# Fitting a nanobody to a tail terminator

Burying a charged side chain means stripping away its water, so a binder has to offer something in return. This site on the tail terminator from Paraburkholderia posed that problem across its strands and loops, where acidic and basic residues lay among hydrophobic ones. Every structure and binding outcome here was computed, and none was measured.

Target sequence: MTTPFDDVLDAFEQAARSVPGFNGHAWVEREEKIDREEMPAALILPGEMVPVDLGGDTTAMNFIVKVLVFIGGERPSRRFYPLAADLHQELTWNVALQRLLAELPAPAMGEAEYDNHDGFTGIFQIRYALRLPVERSNISQPA

Starting nanobody: QVQLQESGGGLVQPGGSLRLSCAASGTGVNLDNVGWYRQAPGKERELVASIIGGYYKLYAESVEGRFTISRDNVKNTLYLQMNSLKPEDTAMYYCRDYESKSWGQGTQVTVSS

A model of the two together, with the target as the first chain:
Amino acid sequence: MTTPFDDVLDAFEQAARSVPGFNGHAWVEREEKIDREEMPAALILPGEMVPVDLGGDTTAMNFIVKVLVFIGGERPSRRFYPLAADLHQELTWNVALQRLLAELPAPAMGEAEYDNHDGFTGIFQIRYALRLPVERSNISQPA
Amino acid sequence: QVQLQESGGGLVQPGGSLRLSCAASGTGVNLDNVGWYRQAPGKERELVASIIGGYYKLYAESVEGRFTISRDNVKNTLYLQMNSLKPEDTAMYYCRDYESKSWGQGTQVTVSS
Repeated sequence: MTTPFDDVLDAFEQAARSVPGFNGHAWVEREEKIDREEMPAALILPGEMVPVDLGGDTTAMNFIVKVLVFIGGERPSRRFYPLAADLHQELTWNVALQRLLAELPAPAMGEAEYDNHDGFTGIFQIRYALRLPVERSNISQPA
Repeated sequence: QVQLQESGGGLVQPGGSLRLSCAASGTGVNLDNVGWYRQAPGKERELVASIIGGYYKLYAESVEGRFTISRDNVKNTLYLQMNSLKPEDTAMYYCRDYESKSWGQGTQVTVSS
């Protein structure tokens, strides 16, 4: 049995792996260094989880998912935005997410961050604020 | 705006250890996207270690296995544990917050016998 939070992360991974520009290079919580040959790549990370009371037997969870996008080479911001758009499209039409979420994913798109850590790699972060309906008596289960 | 203050630098013999601290203050502080950089005399500033997304850790090859980046979100403090120090590690060390694009003023590390 998986929690709905694990299911959301898995759905993000599947959606990212469906973006042609990532060429299958997407992972949940990978600790190992992402190599140049694996870029462009996506790393899916959980963020904060905060319960929201909707009344009755139904409550919701505000859940942040962070996607780090690794881009090697020149002009990383120019290559980032098409990848982000393709990812958003894959997330919007993802069947698992449609079943899990109270609302379609809405990125907080104000935080694309360019970072040239090794003189080669740009790293960008997208934050997705999600609302997950869960039962009040069992917060780890979908409603 | 985020303010950063490094401390913990000093003089140490080769093979020794130091722990650098970077205290962060200001509005909206978090340590999810932060890093340590260093600059030796006559050289360009280079990345030493970073934390991205509050999770992914990246180290320069020259320090991997010897240095450890960490953070304490209660104290809003970023750390760099430096072990097995070498003369080549001599530099001014800076912390950076990527989101605010802030730099600290630096702390000097000198490794010599």

Numbering runs sequentially along each chain, without an antibody scheme. At the start, the binder's CDR2 covered the target's L43, L45, L68, F70 and I123, while binder D32 and E99 formed salt bridges with target K66 and R127, respectively. Each variant was made from the best design so far, the parent sequence, and compared with it.

## 1. N33W

With N33W introduced, the binder's predicted affinity rose. The CDR1 asparagine had only grazed the target's E113, Q125 and R127. Tryptophan lay against target E113, Y114, D115, H117, I123 and Q125. Its broad ring probably filled space that the small amide had left open, and could rest on the carbon portions of polar residues. This variant became the parent sequence.

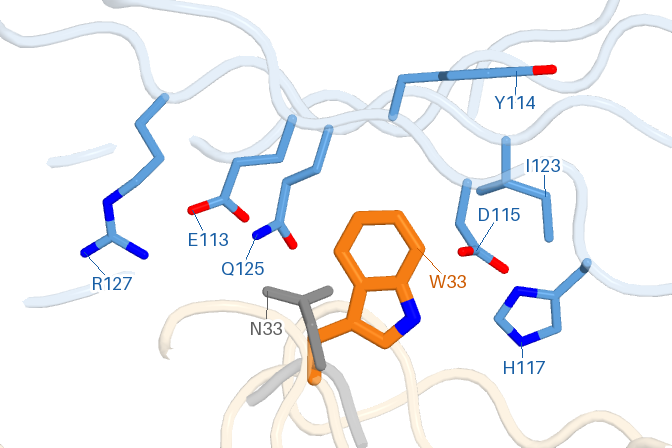
N33W near target E113, Y114, D115 and I123, with the old side chain gray, the new one orange and target residues blue. In every panel, a dashed line is a polar contact in that particular model; a bond that most other predictions lack is treated as absent in the text.

## 2. Y98T+K101Q

Modelled binding after Y98T+K101Q was stronger. In CDR3, Y98 had touched the target's D115 and H117 and hydrogen-bonded to the latter, whereas threonine only brushed D115. Position 101 made no lasting contact as either residue, and binder D32 now sat near the like-charged target E113. These contacts did not explain the gain, and neither change was tested alone. Both were carried into the parent sequence.

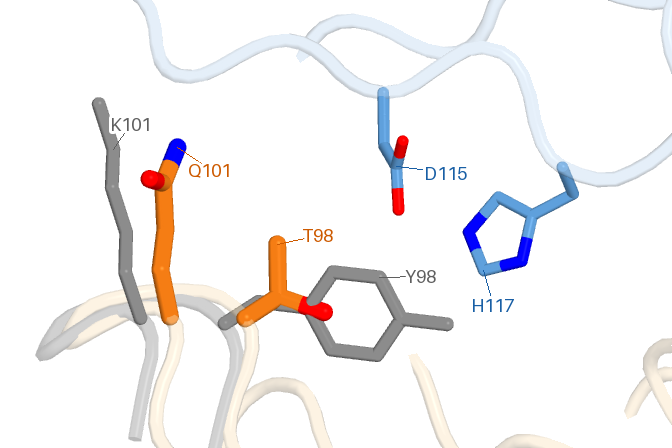
Y98T+K101Q, shown with target D115 and H117.

## 3. I52S+Y56R

The I52S+Y56R variant's predicted affinity sank far below that of the parent sequence. In CDR2, I52 had rested on target L68 and I123. Y56 had covered target K33, I34, L43 and F70 and hydrogen-bonded to the I34 backbone. The variant could not be placed reliably, but a small polar residue and a charged one were plausibly poor covers for this greasy surface.

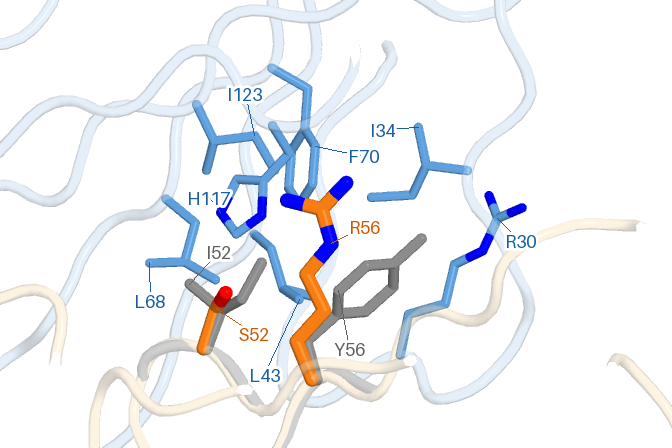
I52S+Y56R laid onto the earlier design's pose, with target I34, L43, L68, F70 and I123.

## 4. D32E+Y56F

D32E+Y56F appeared highly detrimental to predicted binding. Binder D32, in CDR1, had bridged target K66 and R127 and hydrogen-bonded to Q125, while the longer glutamate kept only the K66 bridge. Phenylalanine at 56 still met target I34, L43 and F70, but lost the K33 contact and, lacking a hydroxyl, the bond to the I34 backbone. Either conservative change could have been costly.

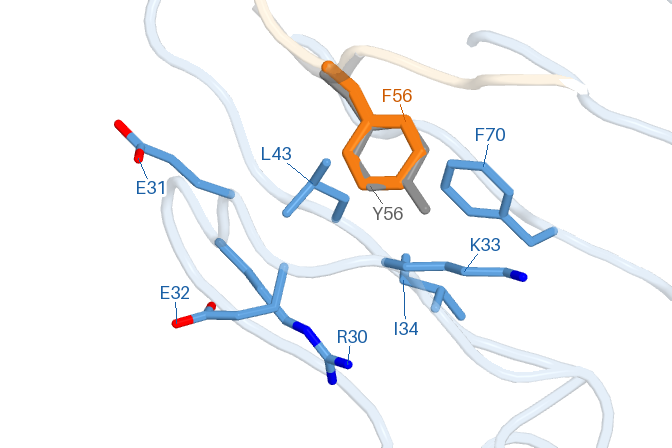
Y56F beside target K33, I34, L43 and F70.

## 5. D32Y+Y55H

Grafting D32Y+Y55H onto the parent sequence greatly loosened its modelled grip on the target. Tyrosine at 32 leaned on target L45 and K66 but gave up the aspartate's salt bridges. In CDR2, Y55 had touched target E29, E31 and L45 and hydrogen-bonded to the E29 backbone; histidine contacted only E31, with a hydrogen bond. Binder W33 and I52 also lost contacts, and new links from binder E99 to target K66 and Q125 apparently did not compensate.

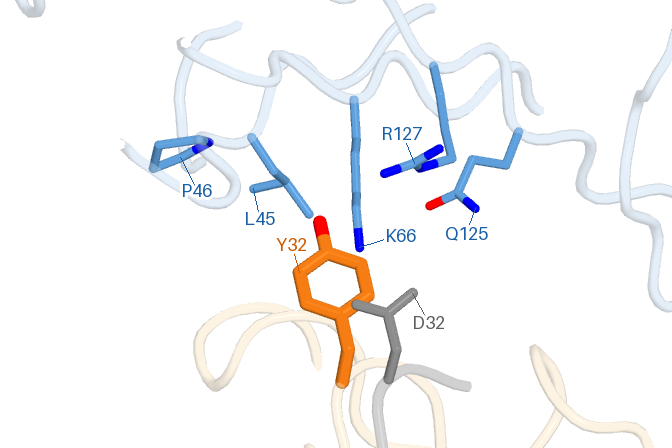
D32Y among target L45, K66, Q125 and R127.

## 6. S50T+G53S

With S50T+G53S, the binder was expected to bind much less tightly. Neither residue at CDR2 position 50 held a stable target contact. Serine at 53 kept glycine's backbone hydrogen bond to target K66, added contact with K66 and L68, and bonded to Q125. Meanwhile, binder D32 lost its own Q125 bond and Y56 left target K33. The serine may have competed with D32, though the threonine could also have been responsible.

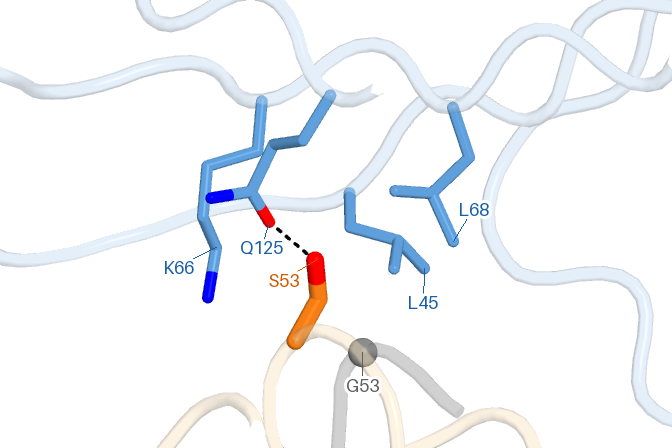
G53S next to target K66, L68 and Q125.

## 7. G54R

Once G54R was introduced, computed affinity fell sharply. This CDR2 glycine had skimmed target K66, and arginine merely brushed target E29. The binder shifted, and its D32 lost target Q125 and R127, although its E99 gained salt bridges to K66 and R127. The loop may have needed glycine's small size or backbone freedom.

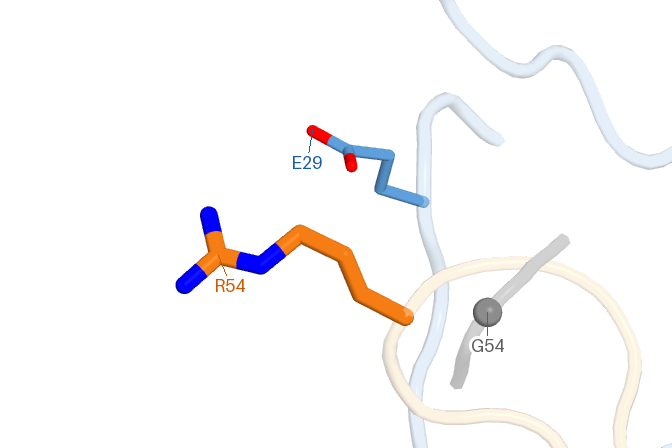
G54R near target E29, with the old binder laid onto the new pose.

## 8. S50R

Predicted binding after S50R was far weaker. Where serine had made no regular contact, arginine formed a salt bridge with target D115. However, binder R96 lost its bridge to that same aspartate, and binder W33 came off target I123. The new arginine seemed to take over an existing partner while disturbing the packing nearby.

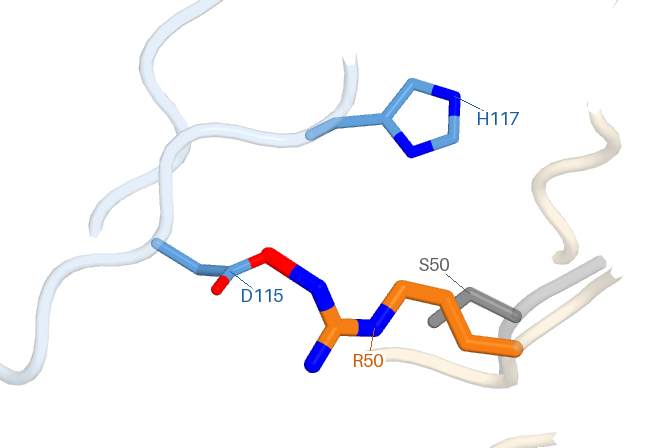
S50R with target D115 and H117.

## 9. G53I+Y55H

The G53I+Y55H variant's computed affinity dropped well below that of the parent sequence. No trustworthy binding arrangement emerged, leaving unknown the fate of the hydrogen bonds from G53 to target K66 and from Y55 to target E29. A branched side chain at 53 might have crowded the interface, but Y55H had already appeared in another unfavorable pair.

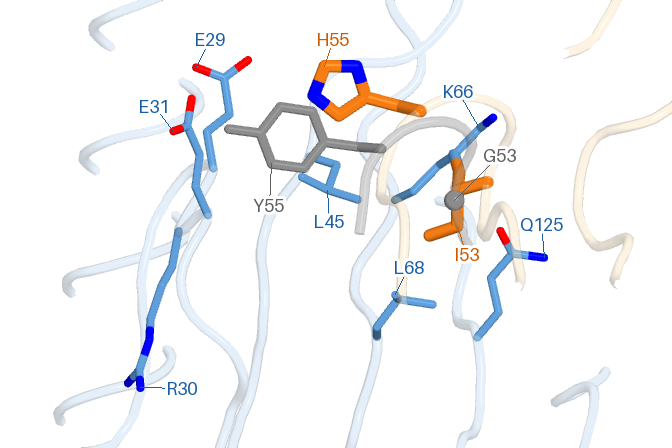
G53I+Y55H with target E29, E31, L45, K66 and L68.

## 10. I52Y

I52Y looked very damaging to modelled binding. Tyrosine kept isoleucine's contact with target I123 but left L68, reaching instead to D115 and H117 and hydrogen-bonding to both. Binder W33 lost target I123 and binder D32 lost target Q125, while binder E99 gained a bridge to R127. The added polar contacts were probably a poor trade for a compact hydrophobic fit.

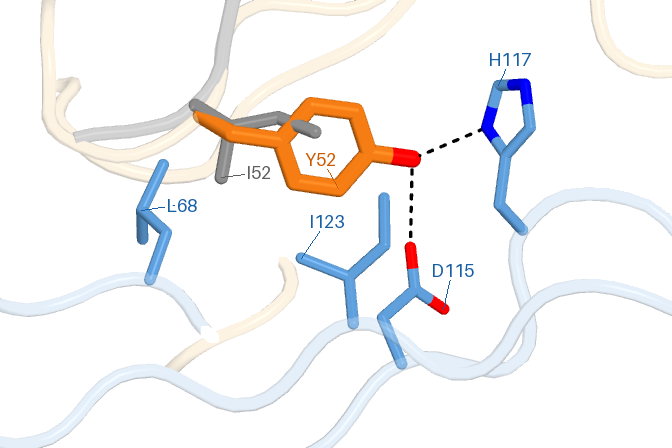
I52Y among target L68, D115, H117 and I123.

## 11. S50G

Adding S50G to the parent sequence markedly weakened its predicted hold. Neither serine nor glycine engaged the target consistently, yet binder W33 moved from target E113 and D115 toward A112 and F124, and binder framework residue L47 met target Y114. Since smaller and larger replacements both disturbed W33, serine may have helped position its neighbors.

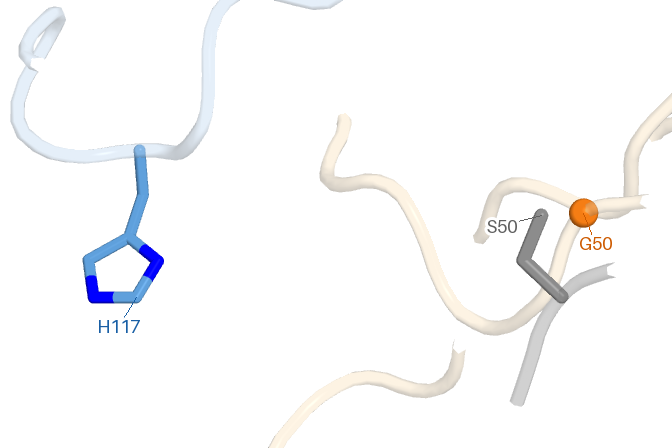
S50G near target H117.

## 12. G53V+E99G

With G53V+E99G, the binder was expected to bind far less tightly. G53 had bonded to target K66 through its backbone, while E99 in CDR3 had sat near the like-charged target E113. Removing that repulsion might have helped, but the variant found no dependable placement. Crowding at 53 was again plausible, though it could not be separated from the second change.

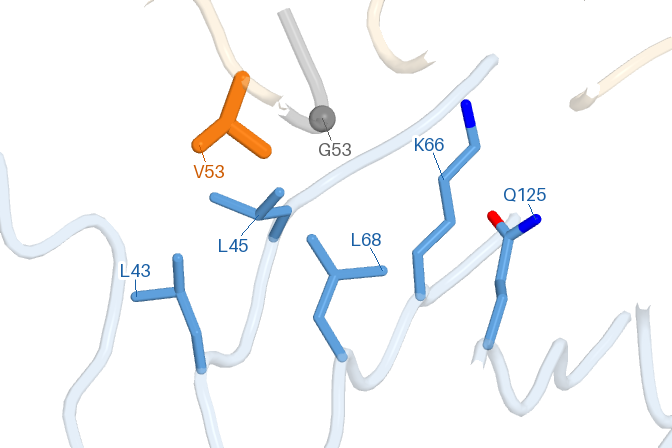
G53V with target L45, K66, L68 and Q125.

## 13. Y56W

With Y56W in place, modelled affinity fell steeply. Like phenylalanine, tryptophan kept target I34, L43 and F70 but lost the K33 contact and the hydrogen bond to the I34 backbone. This time the change stood alone, suggesting that an aromatic ring was not enough and that tyrosine's shape and hydroxyl mattered.

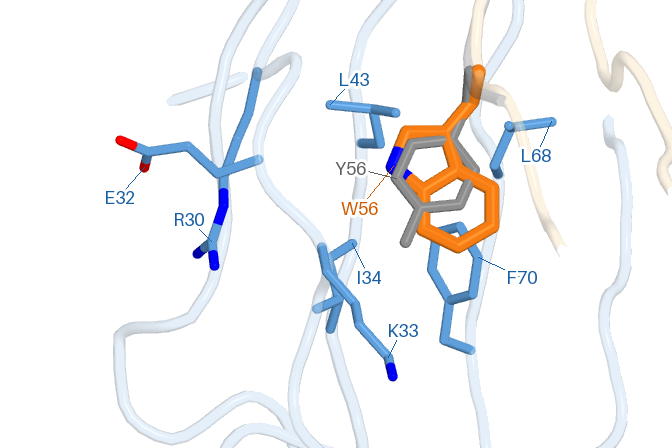
Y56W beside target K33, I34, L43 and F70.

## 14. W33H

Computed binding after W33H was much weaker. Histidine hydrogen-bonded to target Q125 but gave up tryptophan's spread across E113, Y114, D115 and I123. The binder shifted, and its D32 lost target Q125 and R127. The smaller, more polar ring apparently could not hold the same position.

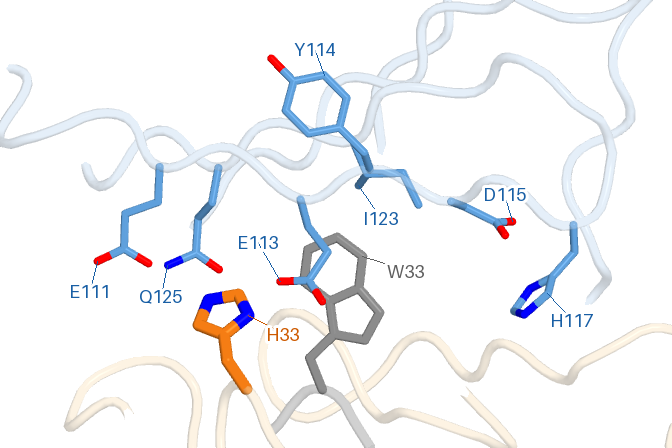
W33H facing target E113, Y114, D115, I123 and Q125.

## 15. W33N

The W33N variant's predicted affinity ended up far below that of the parent sequence. Restoring the original asparagine left only a glancing contact with target Q125. Again the binder moved and its D32 lost target Q125 and R127, suggesting that tryptophan also steadied its neighbor's polar contacts.

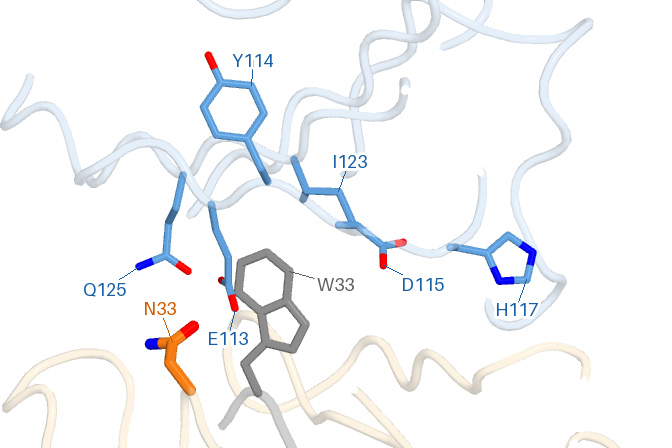
W33N facing target E113, Y114, D115, I123 and Q125.

## What the target wants

The best design was variant 2, carrying N33W+Y98T+K101Q. It was predicted to bind far better than the starting nanobody, with moderate confidence in the modelled interface.

Final sequence: QVQLQESGGGLVQPGGSLRLSCAASGTGVNLDWVGWYRQAPGKERELVASIIGGYYKLYAESVEGRFTISRDNVKNTLYLQMNSLKPEDTAMYYCRDTESQSWGQGTQVTVSS

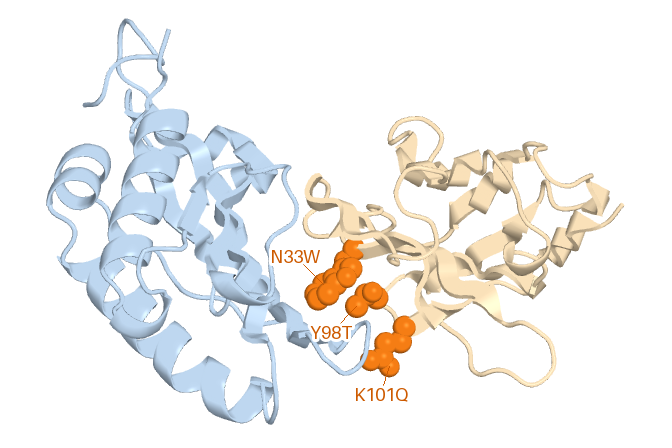
The final complex, with the target pale blue, the binder pale orange and side chains that differ from the start as orange spheres.

The predictions favored a broad tryptophan at binder position 33, over the target's E113 to D115 stretch and I123. They also favored a compact hydrophobe at 52 against target L68 and I123, and tyrosine at 56, covering target L43 and F70 while bonding to the I34 backbone. Serine at 50 and glycine at 54 were worth keeping despite little direct contact.

Binder D32, G53 and Y55 were only ever changed in pairs, so the case for them was less direct. It pointed to a short acid between target K66 and R127, a glycine bonded to K66, and a tyrosine reaching E29 and L45. Binder R96 supplied a positive partner for target D115.

The predictions argued against shrinking position 33, adding bulk to CDR2, and chasing new salt bridges or hydrogen bonds that displace existing contacts.